# Designing a minibinder for a Streptomyces regalis protein

The target is the muconolactone isomerase domain-containing protein from Streptomyces regalis.

Target sequence: MDFLITAGAFKKAGADAYREEEDRVLDELRAEGVVSAAYRRTDGVGVLGFAHGTDLASVKAKLARLPFVAHGFMEFEFVEVVPV

Starting binder sequence: NKIEMTDRQFERLKELIESMREIYLDAVRRYKEGEDVSAEEVREARDFLIRLERIYDHVVRQRAES

The two are predicted to dock like this:
Amino acid sequence: MDFLITAGAFKKAGADAYREEEDRVLDELRAEGVVSAAYRRTDGVGVLGFAHGTDLASVKAKLARLPFVAHGFMEFEFVEVVPV
Amino acid sequence: NKIEMTDRQFERLKELIESMREIYLDAVRRYKEGEDVSAEEVREARDFLIRLERIYDHVVRQRAES
Repeated sequence: MDFLITAGAFKKAGADAYREEEDRVLDELRAEGVVSAAYRRTDGVGVLGFAHGTDLASVKAKLARLPFVAHGFMEFEFVEVVPV
Repeated sequence: NKIEMTDRQFERLKELIESMREIYLDAVRRYKEGEDVSAEEVREARDFLIRLERIYDHVVRQRAES
């Protein structure tokens, strides 16, 4: 299954302490094929990308490895998409 | 094939496309100016933007049919 993922509610306080781990975990998720692309929005609010997995619950669990998700700095929204 | 998207998510998709267009154009500019951006990075940004636009067009057609 393929998902458009977005995170709009980003809480900046304290997040910078986790930036290096966030980048490392994101690289791991990309290497595993869970995330095919991810970009920081130019309006300074959140992230957008594509995620892949067996089902929504599996993808959510894998994305929860990201420190920003695990510590509550951001939360992803998911839209299931089709090949286009 | 149907994409389930709320009205809020659909309006947000319009905003995401504009944000991604800015990211892509910035990547093109940086690549042309010899900054630390690869041709692959530019292509990936372009492909991402095209994918968002295709999703948007699909949802527009889907809503027109309902």

Every structure and binding outcome here comes from computation, and nothing has been measured.

## The binder's N-terminal loop and first helix

What does I3V do in the binder's N-terminal loop?

It is predicted to impair binding. Binder I3 rests against target V82, whereas valine, one carbon shorter, only grazes target V79 and E80. The longer side chain probably reaches this hydrophobic patch more easily. The starting design remains the reference, the best design so far, on which each new candidate is built and against which it is judged.

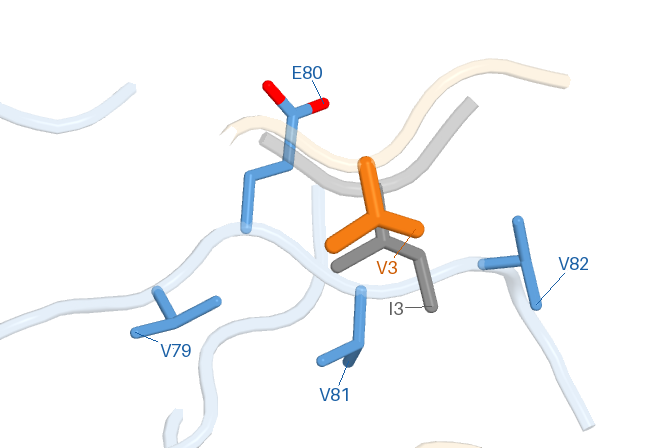
The binder's I3V replacement is shown with the old side chain in gray, the new one in orange, and target V79, E80, V81 and V82 in blue. Dashes in these pictures mark polar contacts in a single prediction; the text goes by what most predictions agree on, which may be fewer bonds.

How does L16G, in the first helix, affect the binder?

Binding is predicted to improve, and this candidate becomes the reference. Binder L16 lies against target T6, R41 and L48, while glycine keeps only a faint contact with L48. Elsewhere, binder M5 now meets target V79, binder S19 meets target R41, and binder L52 trades target L4 for L48. Glycine usually destabilizes a helix, but here removing the side chain may let the helix settle better against the target.

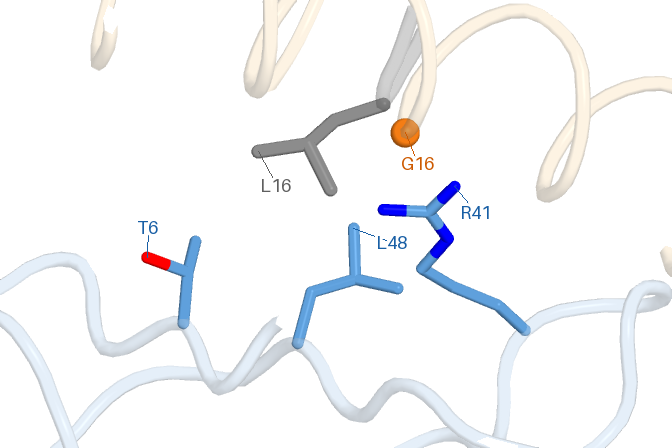
Binder L16G is shown beside target T6, R41 and L48.

## The face formed by both helices

What follows from Q9V in the binder's first helix together with Y56E in its second?

The pair is predicted to impair binding severely and is dropped. Binder Q9 leans on target V79, but valine only skims target E77 and V79. Binder position 56 has no lasting target contact as either tyrosine or glutamate, so any effect there is probably indirect. This candidate alone cannot divide the loss between the replacements.

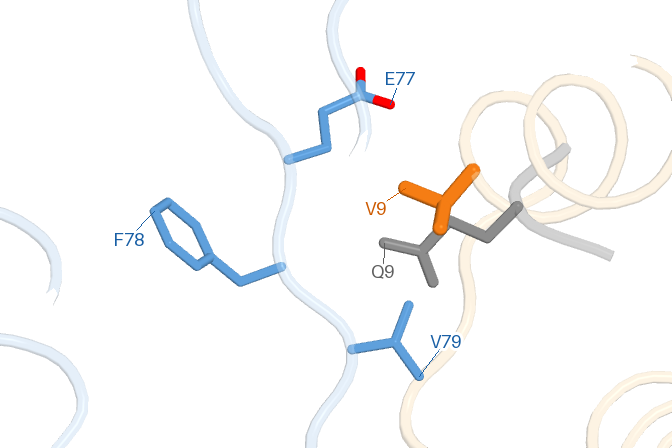
Binder Q9V is shown with target E77, F78 and V79.

What happens when each binder helix gains an aromatic residue, through S19Y and I55W?

Predicted binding is greatly impaired, so the reference stands. Binder S19 touches target R41 and hydrogen-bonds to both the backbone and side chain of target T42. Tyrosine touches and hydrogen-bonds to R41 but gives up T42. Binder W55 keeps the isoleucine's contacts with target F50 and V81 and adds V82 and V84, while binder L52 regains target L4.

However, the salt bridge from binder E15 to target R41 disappears, as does the backbone hydrogen bond between binder A45 and target Y39. The added bulk may shift the binder off these polar anchors, though neither replacement can be singled out.

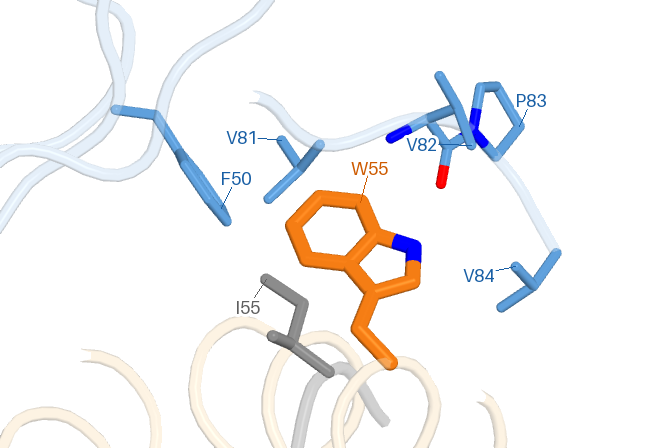
Binder I55W is shown among target F50, V81, V82, P83 and V84.

What does adding a methyl group to the binder's first helix with G16A do?

It is predicted to impair binding sharply, and glycine stays. Alanine presses on target L48, which glycine hardly reaches. A close approach of the helix may leave little room for a side chain. Size alone is an incomplete explanation, however, since the bulkier leucine trails glycine by a smaller margin.

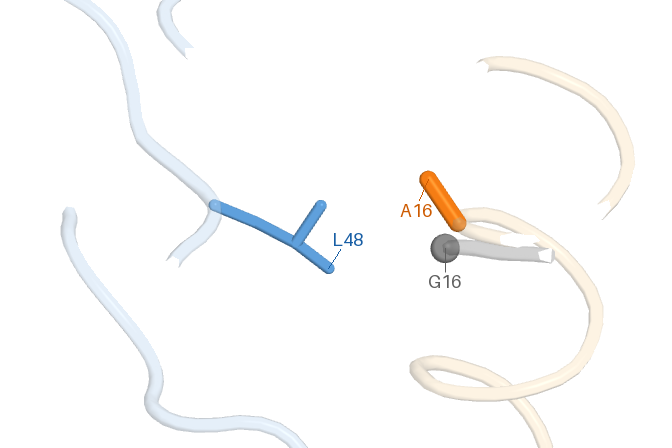
Binder G16A is shown next to target L48.

How does the binder fare with N1G in its loop and M20I in its first helix?

Predicted binding is essentially unchanged, and neither replacement is kept. Binder position 1 just brushes target V82 as either asparagine or glycine. At binder position 20, isoleucine lies against target Y39 as methionine does, suggesting that either aliphatic side chain suits this ring.

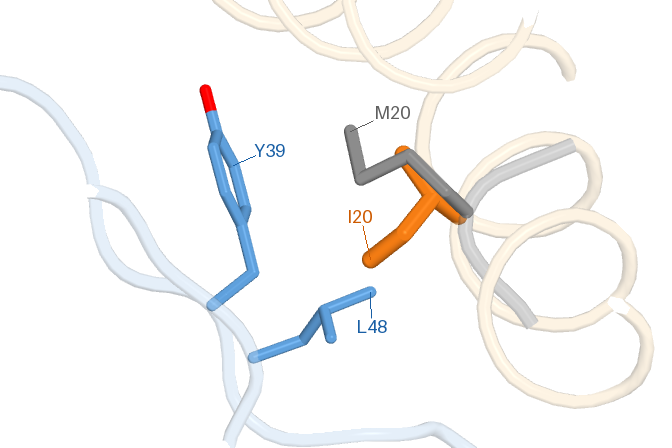
Binder M20I is shown with target Y39 and L48.

## Around the target's C-terminal tail and Y39

What comes of combining E4N in the binder's loop with E44N and H58K in its second helix?

Together they are predicted to improve binding, and all three enter the reference. Binder positions 4 and 44 stay at the fringe, lightly touching target V79 and Y39 respectively. Binder H58 contacts target V84, whereas K58 contacts V82, and binder R51 now reaches V84.

Removing two acids and adding a lysine makes the binder more positive, which may suit a target with acidic residues such as D43, E77 and E80 at this site. That is an inference, and no single replacement can take the credit.

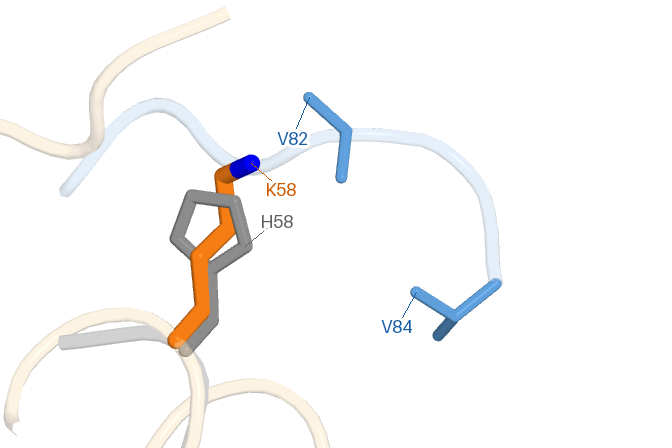
Binder H58K is shown beside target V82 and V84.

What is the effect of pairing N1S with M20I on this new reference?

Binding is predicted to stay about the same, so the reference is retained. Binder N1 now rests on target V82, and serine loosens that contact. Binder I20 again takes over the methionine's contact with target Y39. The binder's first residue appears to matter little.

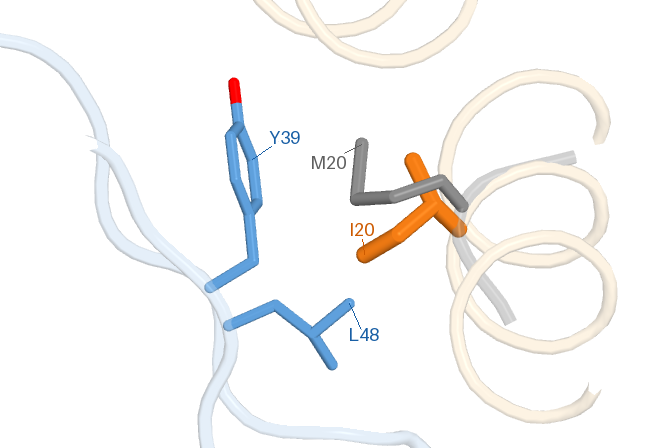
Target Y39 and L48 are drawn around the binder's M20I replacement.

## The target's sheet and neighboring loops

How do F48L and I55D, both in the binder's second helix, change things?

They are predicted to impair binding drastically and are discarded. In the reference, binder F48 spreads across target A37, Y39, L48, G49 and F50, and binder I55 covers target F50 and V81. The candidate cannot be placed reliably on the target, so its new contacts are unknown. Losing a broad ring and putting a charge against a hydrophobic surface are both plausible causes.

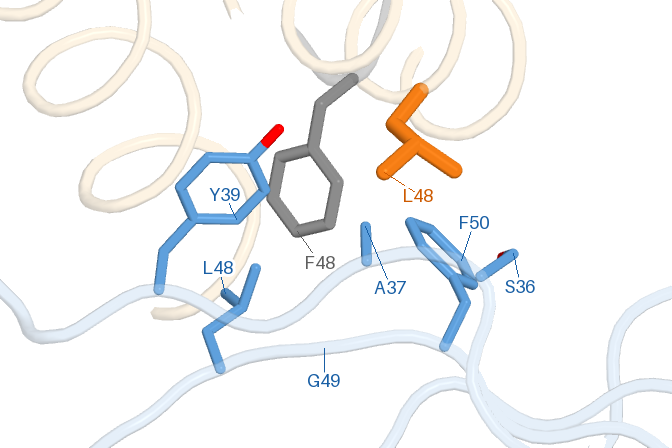
Binder F48L is shown with target S36, A37, Y39, L48, G49 and F50.

What about S19D and M20F, side by side in the binder's first helix?

This pair is predicted to impair binding and is not carried forward. Binder D19 forms a salt bridge with target R41 and still hydrogen-bonds to target T42, but lacks the serine's bond to the T42 backbone. Binder F20 contacts target Y39 as methionine does, and binder L13 picks up target L4.

Meanwhile, binder E15 loses its salt bridge to R41, binder E22 its hydrogen bond to T42, and binder I23 its contact with Y39. The new salt bridge may merely displace an existing one, and the ring may crowd I23, but these effects cannot be separated.

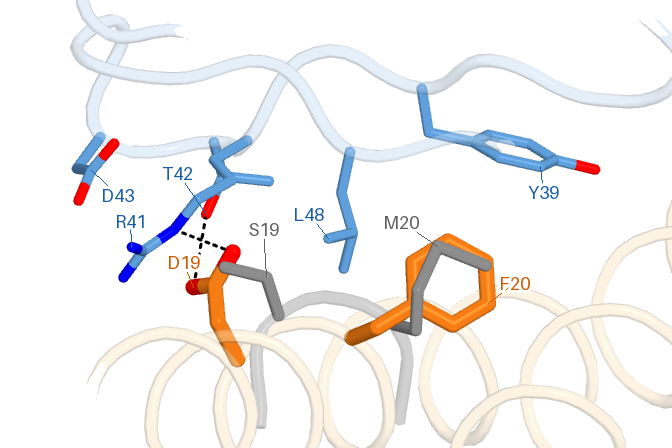
Binder S19D and M20F are shown with target Y39, R41, T42, D43 and L48.

What does the binder's Q9V replacement do by itself?

Alone, it is predicted to impair binding, so glutamine stays. Valine contacts target E77 in place of V79, and binder R51 loses target V84. Glutamine's longer, unbranched stem may be better at reaching V79. The loss is milder than with Q9V and Y56E together, hinting that Y56E adds a cost, although the two candidates have different references.

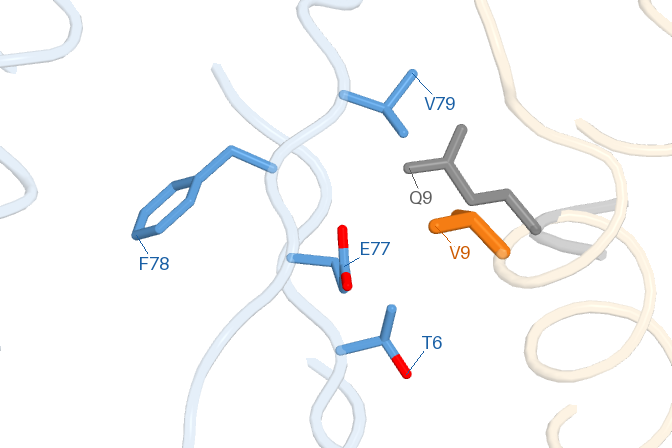
Binder Q9V is shown near target T6, E77, F78 and V79.

How does the binder respond to E33N in its first helix and R51A in its second?

The combination is predicted to improve binding and becomes the reference. Binder position 33 makes no consistent target contact before or after. Binder A51 touches target F50 and V84 just as arginine does, while binder E22 gains close contact with target T42 and binder A45 with target Y39. A small, helix-favoring alanine may suit this hydrophobic spot better than a long, charged arginine, but a contribution from E33N cannot be excluded.

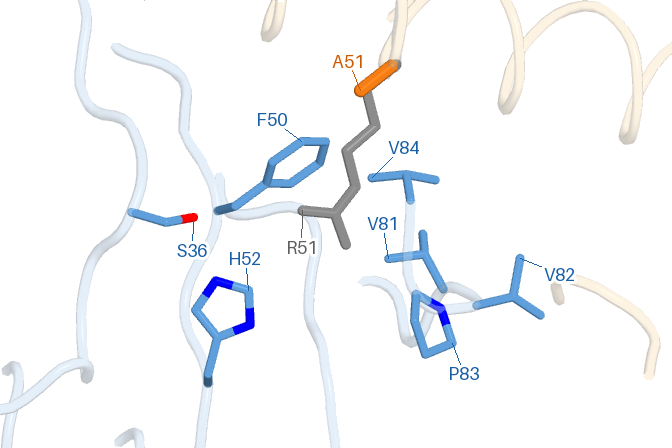
Binder R51A is shown with nearby target residues, including F50, V81, V82 and V84.

What happens with L52F in the binder's second helix?

Binding is predicted to be strongly impaired, and leucine is kept. Binder L52 sits on target L48 and F50, whereas phenylalanine lies against target L4 and T6. The changes spread: binder I3 moves from target V81 to V79, binder Q9 leaves V79 to touch and hydrogen-bond to target E77, and binder R8 loses its salt bridge with E77. The ring probably cannot occupy the leucine's niche and disturbs the surrounding fit.

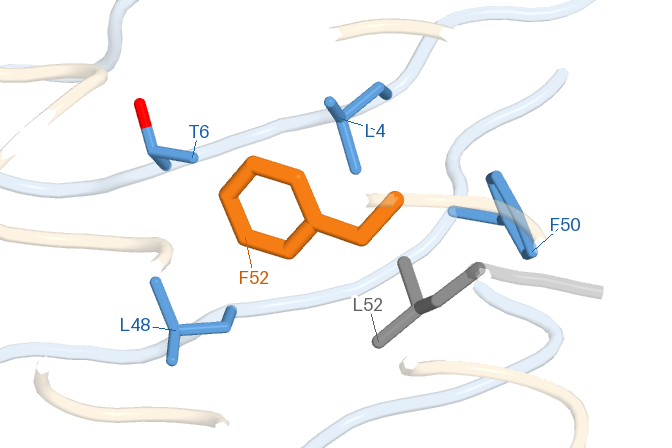
Binder L52F is shown with target L4, T6, L48 and F50.

One helical turn away, what does the binder's F48I replacement do?

It is predicted to impair binding heavily, leaving the reference as it is. Isoleucine retains target A37, Y39 and F50 but misses target L48 and G49. Binder I3 also loses target V81, binder E22 no longer nestles against target T42, and binder A45 loses its backbone hydrogen bond with target Y39. Hydrophobic character alone seems insufficient here, and the ring's flat shape and reach probably matter.

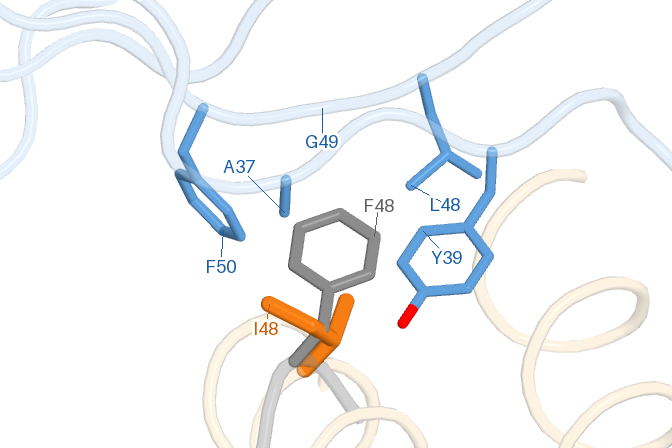
Binder F48I is shown against target A37, Y39, L48, G49 and F50.

What results from E15N in the binder's first helix with F48Y in its second?

A large impairment of binding is predicted, and both replacements are dropped. Binder Y48 keeps the phenylalanine's contacts and adds a hydrogen bond to the backbone of target G49. Binder N15, shorter than glutamate and uncharged, loses the salt bridge with target R41 and scarcely reaches it.

Binder E22 and A45 also lose their close packing with target T42 and Y39, respectively. Binder R12 no longer sits near the like charge of R41, but any relief appears insufficient. The cost could come from the missing salt bridge, from accommodating a hydroxyl group in a hydrophobic patch, or from both.

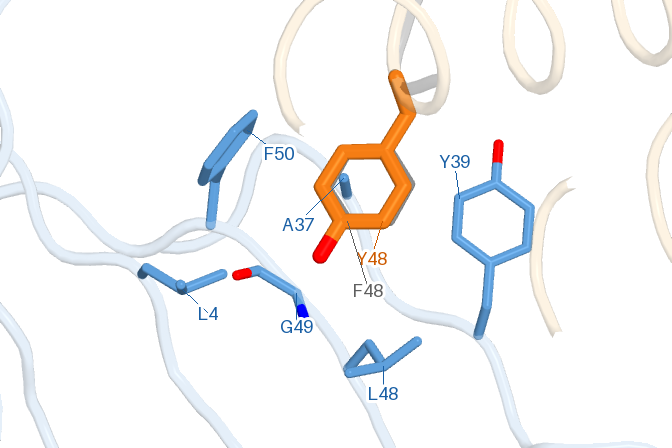
Binder F48Y is shown with target L4, A37, Y39, L48, G49 and F50.

How does a candidate with Q9Y and I23V in the first helix fare?

These replacements are predicted to impair binding severely and are not adopted. In the reference, binder Q9 contacts target V79, and binder I23 spans target Y39 and T42. The prediction yields no trustworthy arrangement for the candidate, so no new contacts can explain the result. Tyrosine may be too bulky, valine too short, or both.

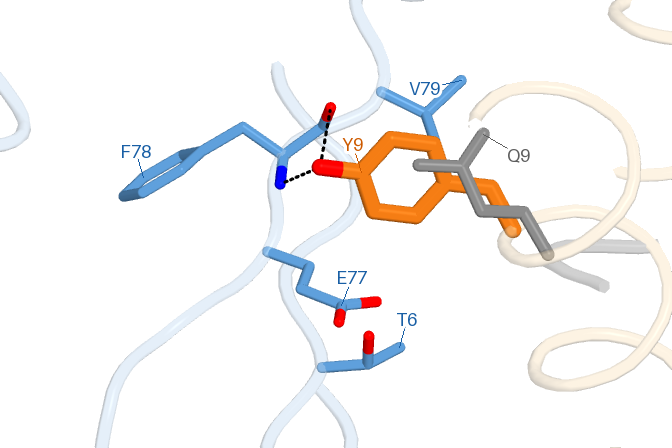
Binder Q9Y is shown beside target T6, E77, F78 and V79.

## The whole interface

The best design carries E4N, L16G, E33N, E44N, R51A and H58K. Its interface is modelled with confidence, and it is predicted to bind far better than the starting design.

Final binder sequence: NKINMTDRQFERLKEGIESMREIYLDAVRRYKNGEDVSAEEVRNARDFLIALERIYDKVVRQRAES

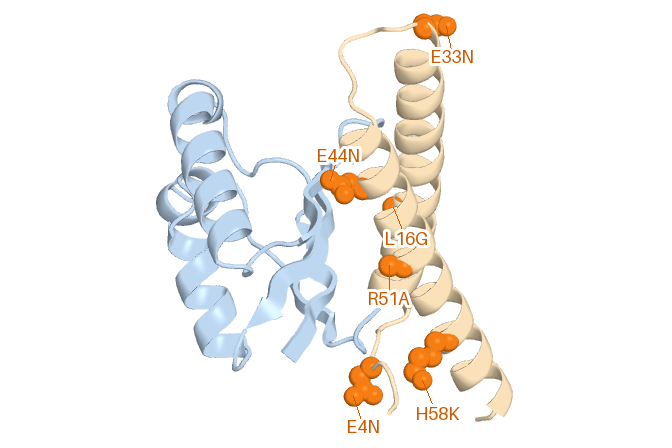
The final complex is shown with the target in pale blue, the binder in pale orange, and the side chains that differ from the start as orange spheres.

The predictions favor a closely fitted hydrophobic face on the binder's second helix. Phenylalanine at position 48 covers the target's sheet around A37, Y39, L48, G49 and F50. Leucine at 52 and isoleucine at 55 extend the coverage toward target V81. Alanine suffices at 51, and binder A45 supplies a backbone hydrogen bond with target Y39.

On the binder's first helix, they favor glycine at 16 and a polar group of E15, S19 and E22 facing target R41 and T42. Methionine or isoleucine at 20 joins binder I23 against target Y39. Toward the target's tail, binder R8 pairs with target E77, while binder Q9 and I3 reach target V79 and V81. Binder position 1 is tolerant, and a less acidic rim may help.

The predictions disfavor valine at binder positions 3 and 9, alanine or leucine at 16, isoleucine at 48 and phenylalanine at 52. Combined replacements also suggest caution about aspartate or tryptophan at 55 and about giving up binder E15 or S19. Overall, they favor side chains that preserve both the fit on the target's sheet and the polar bonds to its R41 and T42 loop, even over alternatives that add contacts of their own.